Side-chain replacements in a nanobody against an Ltp-like helix-turn-helix protein

The target was a small helical protein, possibly one domain of a longer chain, annotated as a putative host cell surface-exposed lipoprotein with an Ltp-like helix-turn-helix (HTH) region, from the Terrabacteria group. The binder was a nanobody of 112 residues. Every verdict on binding came from a predicted interface: structures and outcomes alike were computed, not measured.

Target sequence: MSAFSREGLIEQLEYEGFSAADATFAVDSITVDWNVQAAKSAQDYLEMSGFSRSGLIEQLVYEGFTPAQAEYGVAAAGL

Starting nanobody: EVQLVESGGGLVQAGGSLRLSCVASGINIRNYVMAWYRQPPGNERDWVATIVLDLTKYADSVKGRFTVSRDNAKNTLYLQMNSLEPEDTATYYCWDQLSDIWGQGTLVTVSS

Predicted starting complex, target first:
Amino acid sequence: MSAFSREGLIEQLEYEGFSAADATFAVDSITVDWNVQAAKSAQDYLEMSGFSRSGLIEQLVYEGFTPAQAEYGVAAAGL
Amino acid sequence: EVQLVESGGGLVQAGGSLRLSCVASGINIRNYVMAWYRQPPGNERDWVATIVLDLTKYADSVKGRFTVSRDNAKNTLYLQMNSLEPEDTATYYCWDQLSDIWGQGTLVTVSS
Repeated sequence: MSAFSREGLIEQLEYEGFSAADATFAVDSITVDWNVQAAKSAQDYLEMSGFSRSGLIEQLVYEGFTPAQAEYGVAAAGL
Repeated sequence: EVQLVESGGGLVQAGGSLRLSCVASGINIRNYVMAWYRQPPGNERDWVATIVLDLTKYADSVKGRFTVSRDNAKNTLYLQMNSLEPEDTATYYCWDQLSDIWGQGTLVTVSS
């Protein structure tokens, strides 16, 4: 998966060995357009399989995107 | 358009040092999660190091030998490689985690 939610990026940094505090601080200190990340995630899912609009929104929320980000991402991917 | 261009690879004897550069355009690297990966001949890409803000982490295999840094004025990421071993032979890539953009790579060959 090439796209990250806020929570997903924090988890990736923790996997690389950053403490929870450092990972959270770093992710909240850099500039990230989470709507763009949601759009990338939605597009990646659609390339792998079919989804309903509501199903894809739910998948993105499960991955840690906010509902607004998920709705934006799914719309940007064409649903 | 994000582009990453690696350079600085070459042939070096075991025990030697090299400094790799990754020049970025289309992003400000100080605001991104940047990483170095390497791909040994015939193998998968392996994580080497990550830098975000002033925080760094390294794979166990390179700790104490490799140092990642950046020059924000030149928008350039560096990998200083010391005490090189033949096992470090690989194509080295820089990577922007958020854009999922890779450079084209620079080959490092460490001879015994």

The site spanned helices and loops of the target, mixing nonpolar L9, F18, F25, A26, I30 and V32 with charged E16, D22 and K40. In the starting model, the nanobody's second complementarity-determining loop (CDR2) covered target residues between E16 and I30, and its framework residue W47 rested against E16. CDR3 reached the target's S2, L9, E16, V32, Q37 and K40. Residues are numbered sequentially along each chain, without an antibody numbering scheme. A script chose the replacements, and each variant was built from, and compared with, the best design so far.

1. The first variant carried L53W. In the starting design, L53 of CDR2 lay against the target's F25, A26, S29 and I30. The variant was a poorer predicted binder and was set aside. It could not be placed reliably on the target, so its contacts were unknown. The broad indole ring may have been too large for a surface that accommodated leucine.

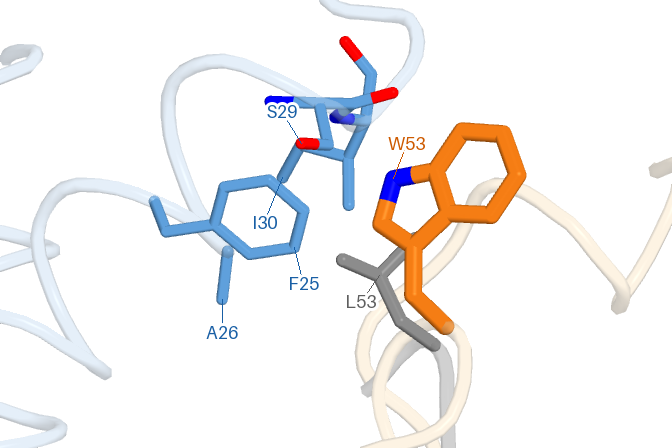
L53W beside target F25, A26, S29 and I30, with the old side chain in gray, the new one in orange and target residues in blue. Only one of the repeated predictions is pictured each time, with dashes for its possible hydrogen bonds; the text goes by what most predictions agree on, which may be fewer bonds.

2. Y32K/L53F put phenylalanine at the same patch and lysine in place of CDR1's Y32, which had no consistent target contact. This pair came out behind the starting design in the prediction, with no dependable binding orientation. A second aromatic ring at position 53 may have met the same difficulty as the first, although Y32K could also have contributed.

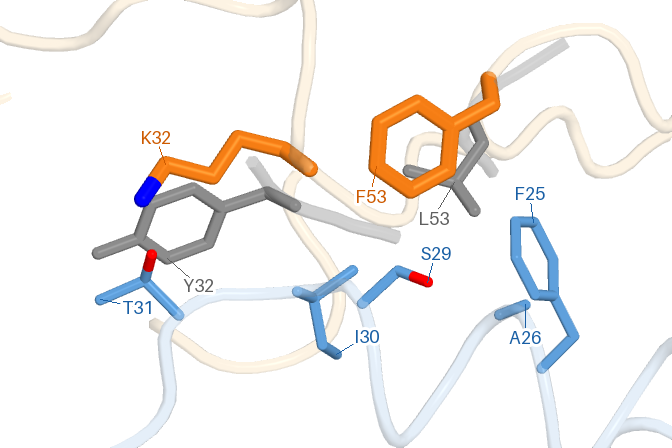
Y32K/L53F with target F25, A26, S29, I30 and T31.

3. Q97M/D100G changed two CDR3 residues. Q97 had formed a hydrogen bond with target E16, while D100 had both touched and hydrogen-bonded to target S2. Predicted affinity was higher, and this became the best design so far. M97 settled against the target's F4, L9 and Q12, G100 grazed target K40, and the nanobody's L98 lost its contact with L9. A flexible, nonpolar methionine plausibly suited F4 and L9, but removing the aspartate could have mattered too.

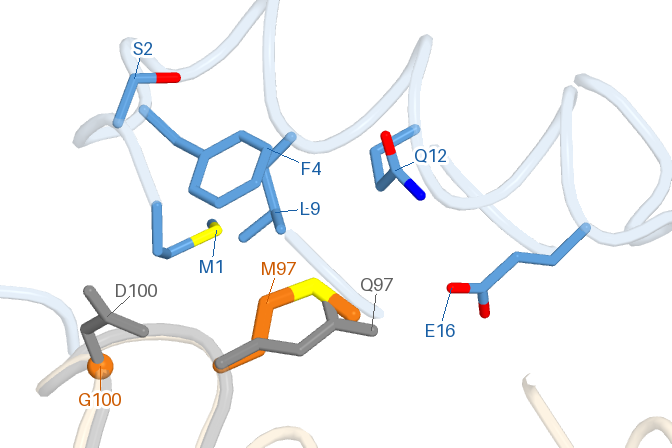
Q97M/D100G with target M1, S2, F4, L9, Q12 and E16.

4. T50E altered a CDR2 threonine that hydrogen-bonded to target E16 and leaned on F18. The replacement was predicted to impair binding severely and was dropped. No reliable complex emerged. Glutamate would have exchanged a hydroxyl donor for a longer, negatively charged side chain next to E16, so repulsion and crowding were both reasonable explanations.

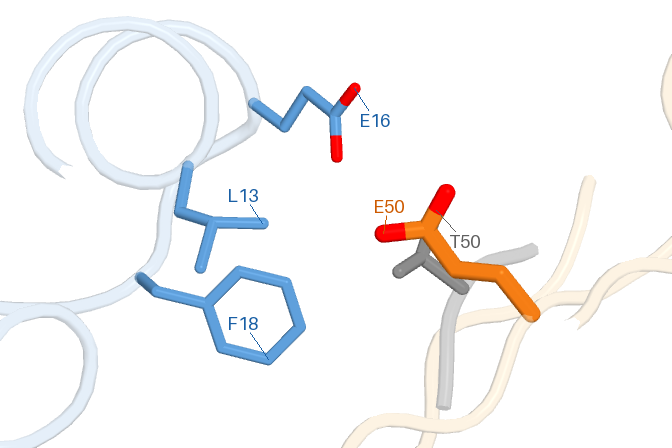
T50E with target L13, E16 and F18.

5. L53I/L98F replaced two leucines. L53 occupied the patch around target F25 and I30; L98 contacted target V32 and made backbone hydrogen bonds to Q37 and K40. The variant fell far behind in the prediction, and its position on the target was uncertain. Both new residues were hydrophobic, which suggested a problem of shape: isoleucine branches closer to the backbone, and phenylalanine is bulkier. Their effects could not be separated.

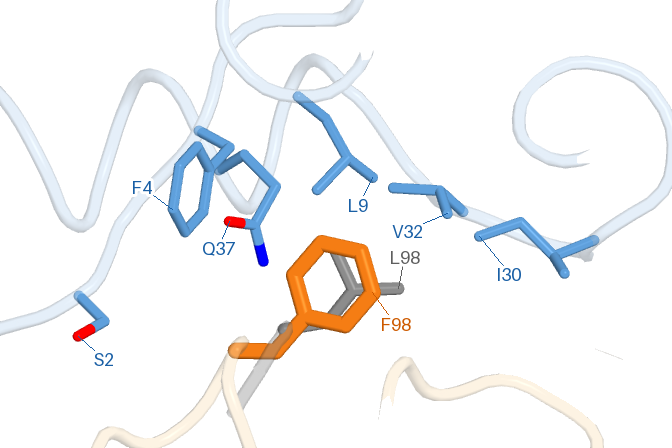
L98F with target S2, F4, L9, I30, V32 and Q37.

6. In N31L/T50L, leucines replaced CDR1's N31, which only brushed target I30 and T31, and T50, the partner of target E16 and F18. The result was a much poorer predicted binder whose interface could not be modelled with confidence. Leucine's side chain cannot donate a hydrogen bond to E16 and is larger than threonine's. As with T50E, this pointed to a need for a small donor, though N31L was not tested alone.

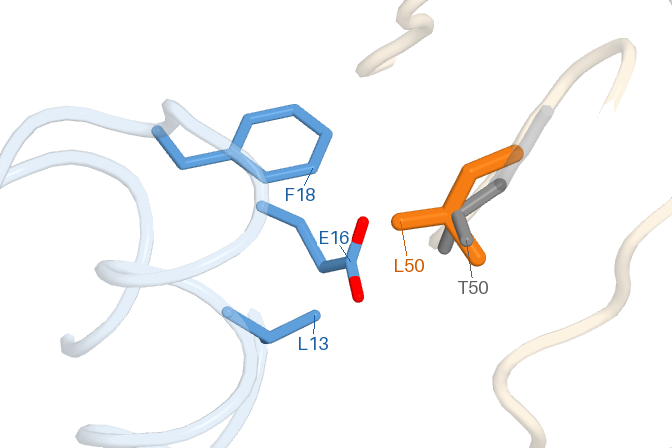
T50L with target L13, E16 and F18.

7. L53I/K57Y paired isoleucine at the patch around target F25 with tyrosine at position 57. K57 had lain along target G17 and F18 and hydrogen-bonded to the G17 backbone. Predicted affinity was far lower, and no trustworthy placement was found. The recurrence of L53I cast suspicion on its branching, but the loss of the lysine's contacts offered another explanation.

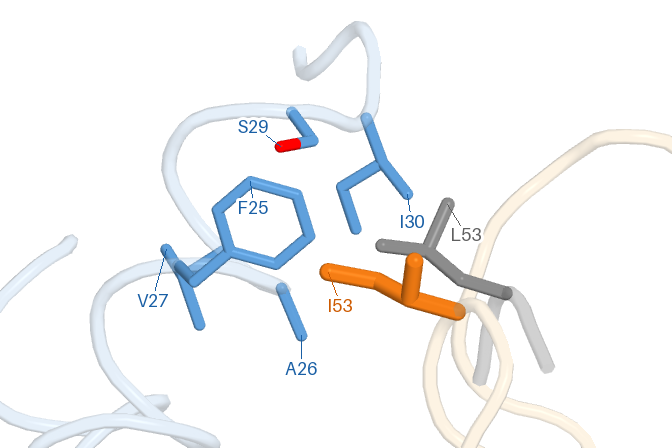
L53I, superimposed on the earlier design's pose, with target F25, A26, V27, S29 and I30.

8. L98R/S99T changed neighbors in CDR3. L98 touched target V32 and bonded through its backbone to Q37 and K40, and the S99 backbone also bonded to K40. Together the replacements were predicted to impair binding greatly, leaving the new contacts unresolved. Arginine would have brought a positive charge to nonpolar V32, close to the positive K40. That seemed a likelier cause than the methyl group added at position 99.

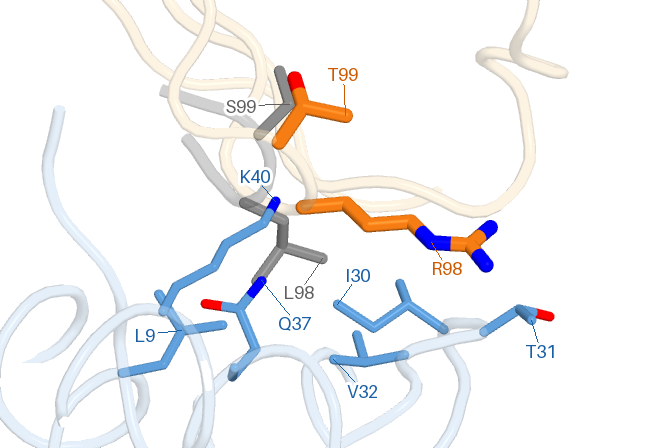
L98R/S99T with target L9, I30, T31, V32, Q37 and K40.

9. N31W enlarged the CDR1 residue that lightly touched target I30 and T31. It came out behind in the prediction, so Q97M/D100G remained the best design so far. W31 formed a hydrogen bond with target T31, but this joined the two backbones and did not involve the indole. The contacts did not explain the decline.

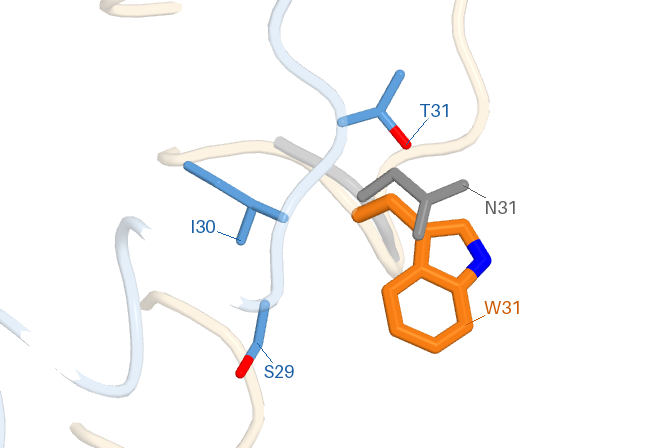
N31W with target S29, I30 and T31.

10. N31P/L55S changed that same peripheral asparagine along with CDR2's L55, which rested against target F18 and D22. This variant was a far poorer predicted binder. P31 made no persistent contact, S55 kept F18 but lost D22, and the nanobody's M97 no longer reached target L9. Serine probably covered less of the target than leucine had, while proline may have distorted CDR1; either could account for the result.

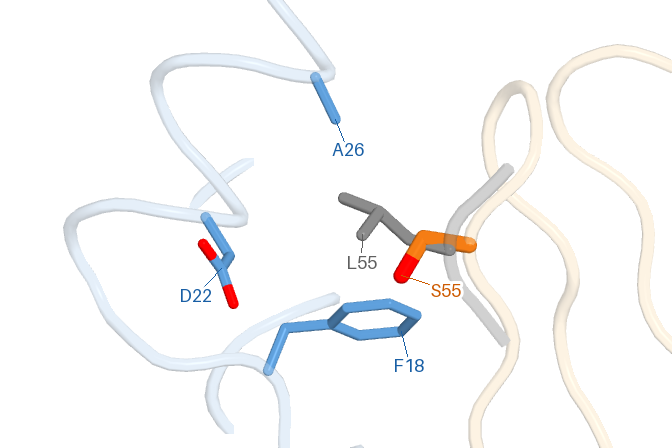
L55S with target F18, D22 and A26.

11. K57Q replaced only the lysine that contacted target G17 and F18 and bonded to the G17 backbone. It was predicted to improve binding and was carried forward with Q97M/D100G. Q57 preserved the same contacts, including the hydrogen bond, as a neutral amide can also donate to a backbone carbonyl. A positive charge therefore appeared unnecessary here, although the unchanged contacts left the gain unexplained.

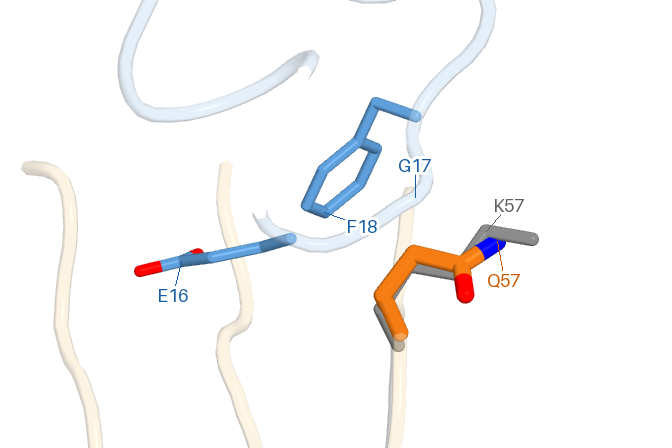
K57Q with target E16, G17 and F18.

12. V52W introduced tryptophan where a CDR2 valine sat against target F18 and A26. Predicted affinity dropped sharply, and the variant was discarded. The model gave no dependable arrangement of the two proteins. Valine probably filled a confined space, in which the much larger ring would have held CDR2 away from the target.

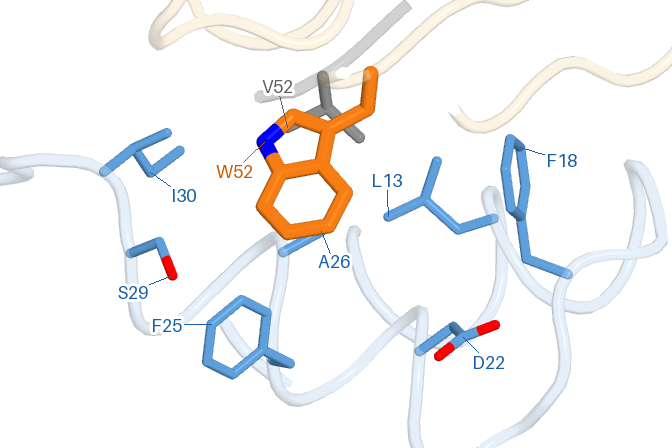
V52W with target L13, F18, D22, F25, A26, S29 and I30.

13. S99T/G100L altered two CDR3 residues that, in the best design so far, made only glancing contacts: S99 with target K40 and G100 with target S2. The variant came out ahead in the prediction, and both replacements were kept. T99 still only skimmed K40, whereas L100 lay against the target's M1, S2 and A3. Added packing at the target's amino terminus was the likeliest benefit, though neither replacement was tested alone.

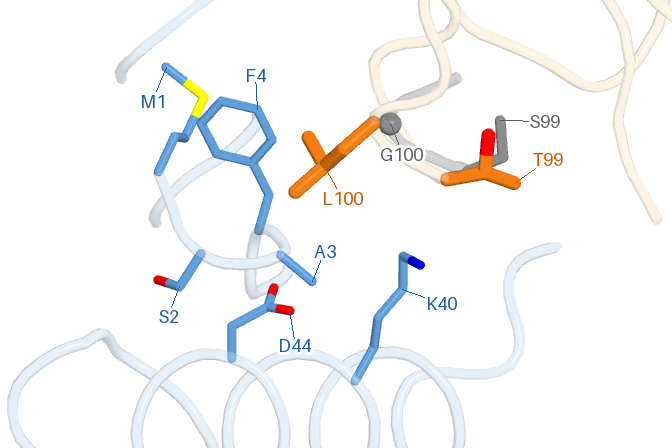
S99T/G100L with target M1, S2, A3, F4, K40 and D44.

14. T50Y/L98R replaced the threonine that engaged target E16 and F18 and the leucine that touched target V32. Predicted affinity was much lower, and the binding geometry was uncertain. Tyrosine has a hydroxyl, but its ring probably held that group too far out to substitute for threonine's. Arginine again put charge at a nonpolar contact, so either replacement might have been sufficient.

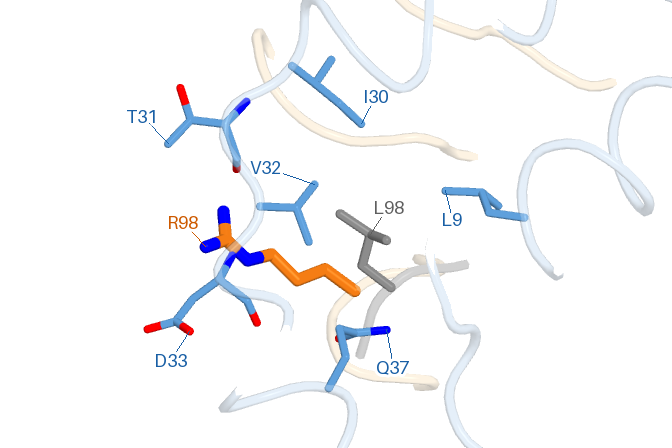
L98R, superimposed on the earlier design's pose, with target L9, I30, T31, V32, D33 and Q37.

15. Q57S shortened a glutamine that still lay against target G17 and F18, though by now without its hydrogen bond. Predicted binding was essentially unchanged, and Q57 was retained. S57 touched F18 and hydrogen-bonded to the backbone of target E16. The new bond may have offset the lost G17 contact, suggesting that this position accepted neutral polar residues of different lengths.

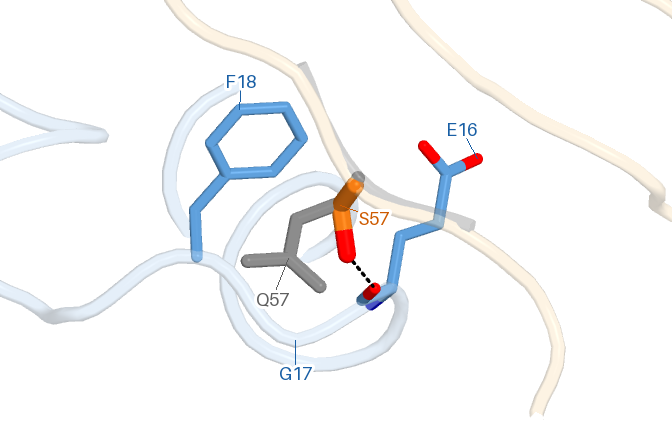
Q57S with target E16, G17 and F18.

16. T56G/T99F replaced two threonines with faint contacts, T56 of CDR2 with target F18 and T99 of CDR3 with target K40. The pair came out far behind in the prediction. Both faint contacts persisted, and the nanobody even gained packing, through V33 against target L9 and T50 against E16. The contacts thus did not account for the loss. Glycine may have loosened CDR2, or phenylalanine may have disturbed CDR3.

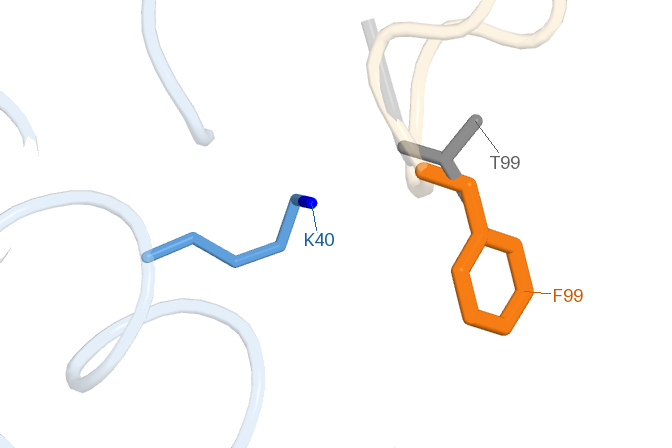
T99F with target K40.

17. R30E reversed the charge of a CDR1 residue that had no lasting contact with the target. The variant was about level with the best design so far in the prediction and was not adopted. E30 likewise stayed clear of the target, which probably explained why its charge mattered so little.

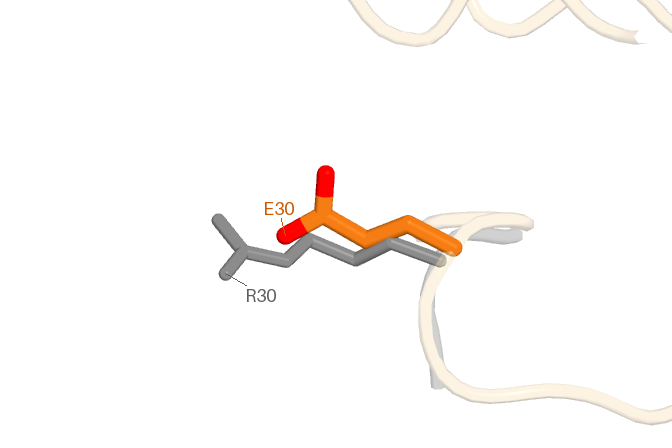
R30E, with no target residue near enough to be drawn.

18. Q57K/M97I restored lysine where glutamine touched target G17 and F18, and put isoleucine where methionine touched target F4 and Q12. The combination was a much poorer predicted binder and was not kept. K57 held both contacts and regained the bond to the G17 backbone, while I97 met F4 and L9 but not Q12. Undoing the favorable K57Q probably explained part of the loss, and the shorter, branched isoleucine may have added to it.

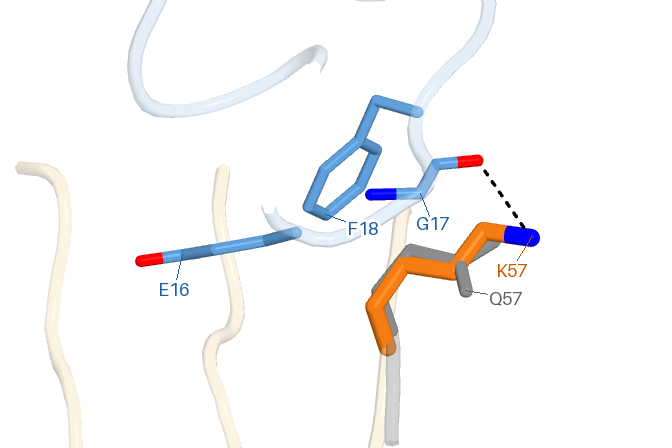
Q57K with target E16, G17 and F18.

The best design overall was variant 13, which differed from the start by K57Q/Q97M/S99T/D100L. It was a far better predicted binder than the starting nanobody, and its interface was modelled with confidence.

Final nanobody: EVQLVESGGGLVQAGGSLRLSCVASGINIRNYVMAWYRQPPGNERDWVATIVLDLTQYADSVKGRFTVSRDNAKNTLYLQMNSLEPEDTATYYCWDMLTLIWGQGTLVTVSS

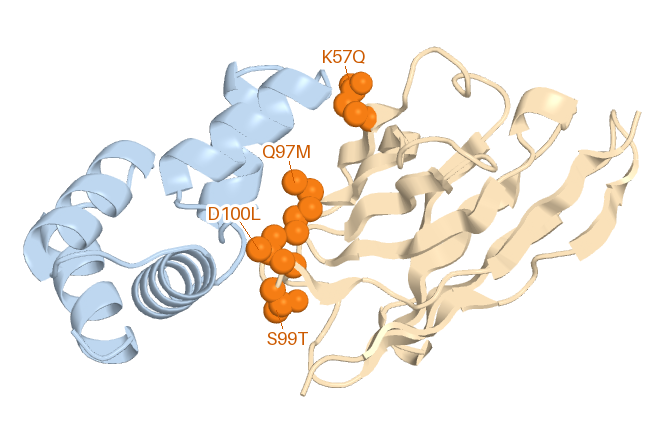
The final complex, with the target in pale blue, the nanobody in pale orange and the side chains that differ from the start as orange spheres.

Taken together, the predictions favored a closely fitted CDR2 over the target surface from E16 to I30. They preferred a small hydrogen-bond donor, threonine, at binder position 50 facing target E16, a compact valine at 52 against F18 and A26, and leucine at 53 against F25, A26, S29 and I30. Leucine at 55 covered target F18 and D22, though its only replacement came in a pair. Position 57, beside the target's G17 and F18, was best served by a neutral polar residue, either glutamine or serine.

In CDR3, the predictions favored nonpolar side chains without rings: methionine at 97 against target F4 and Q12, leucine at 98 against V32, and leucine at 100 against M1, S2 and A3. These preferences all rested on paired replacements and were correspondingly less certain. The nanobody's W47 and W95 completed the interface at target E16 and M1, respectively, but were never varied.

The clearest things to avoid were an acid facing target E16 and tryptophan at binder position 52 or 53, or at the peripheral position 31. Paired replacements also argued against larger residues at 50, phenylalanine or isoleucine at 53, and arginine or phenylalanine at 98. Overall, the predictions favored keeping the snug center of CDR2 intact while extending nonpolar contact from CDR3 toward the target's amino terminus.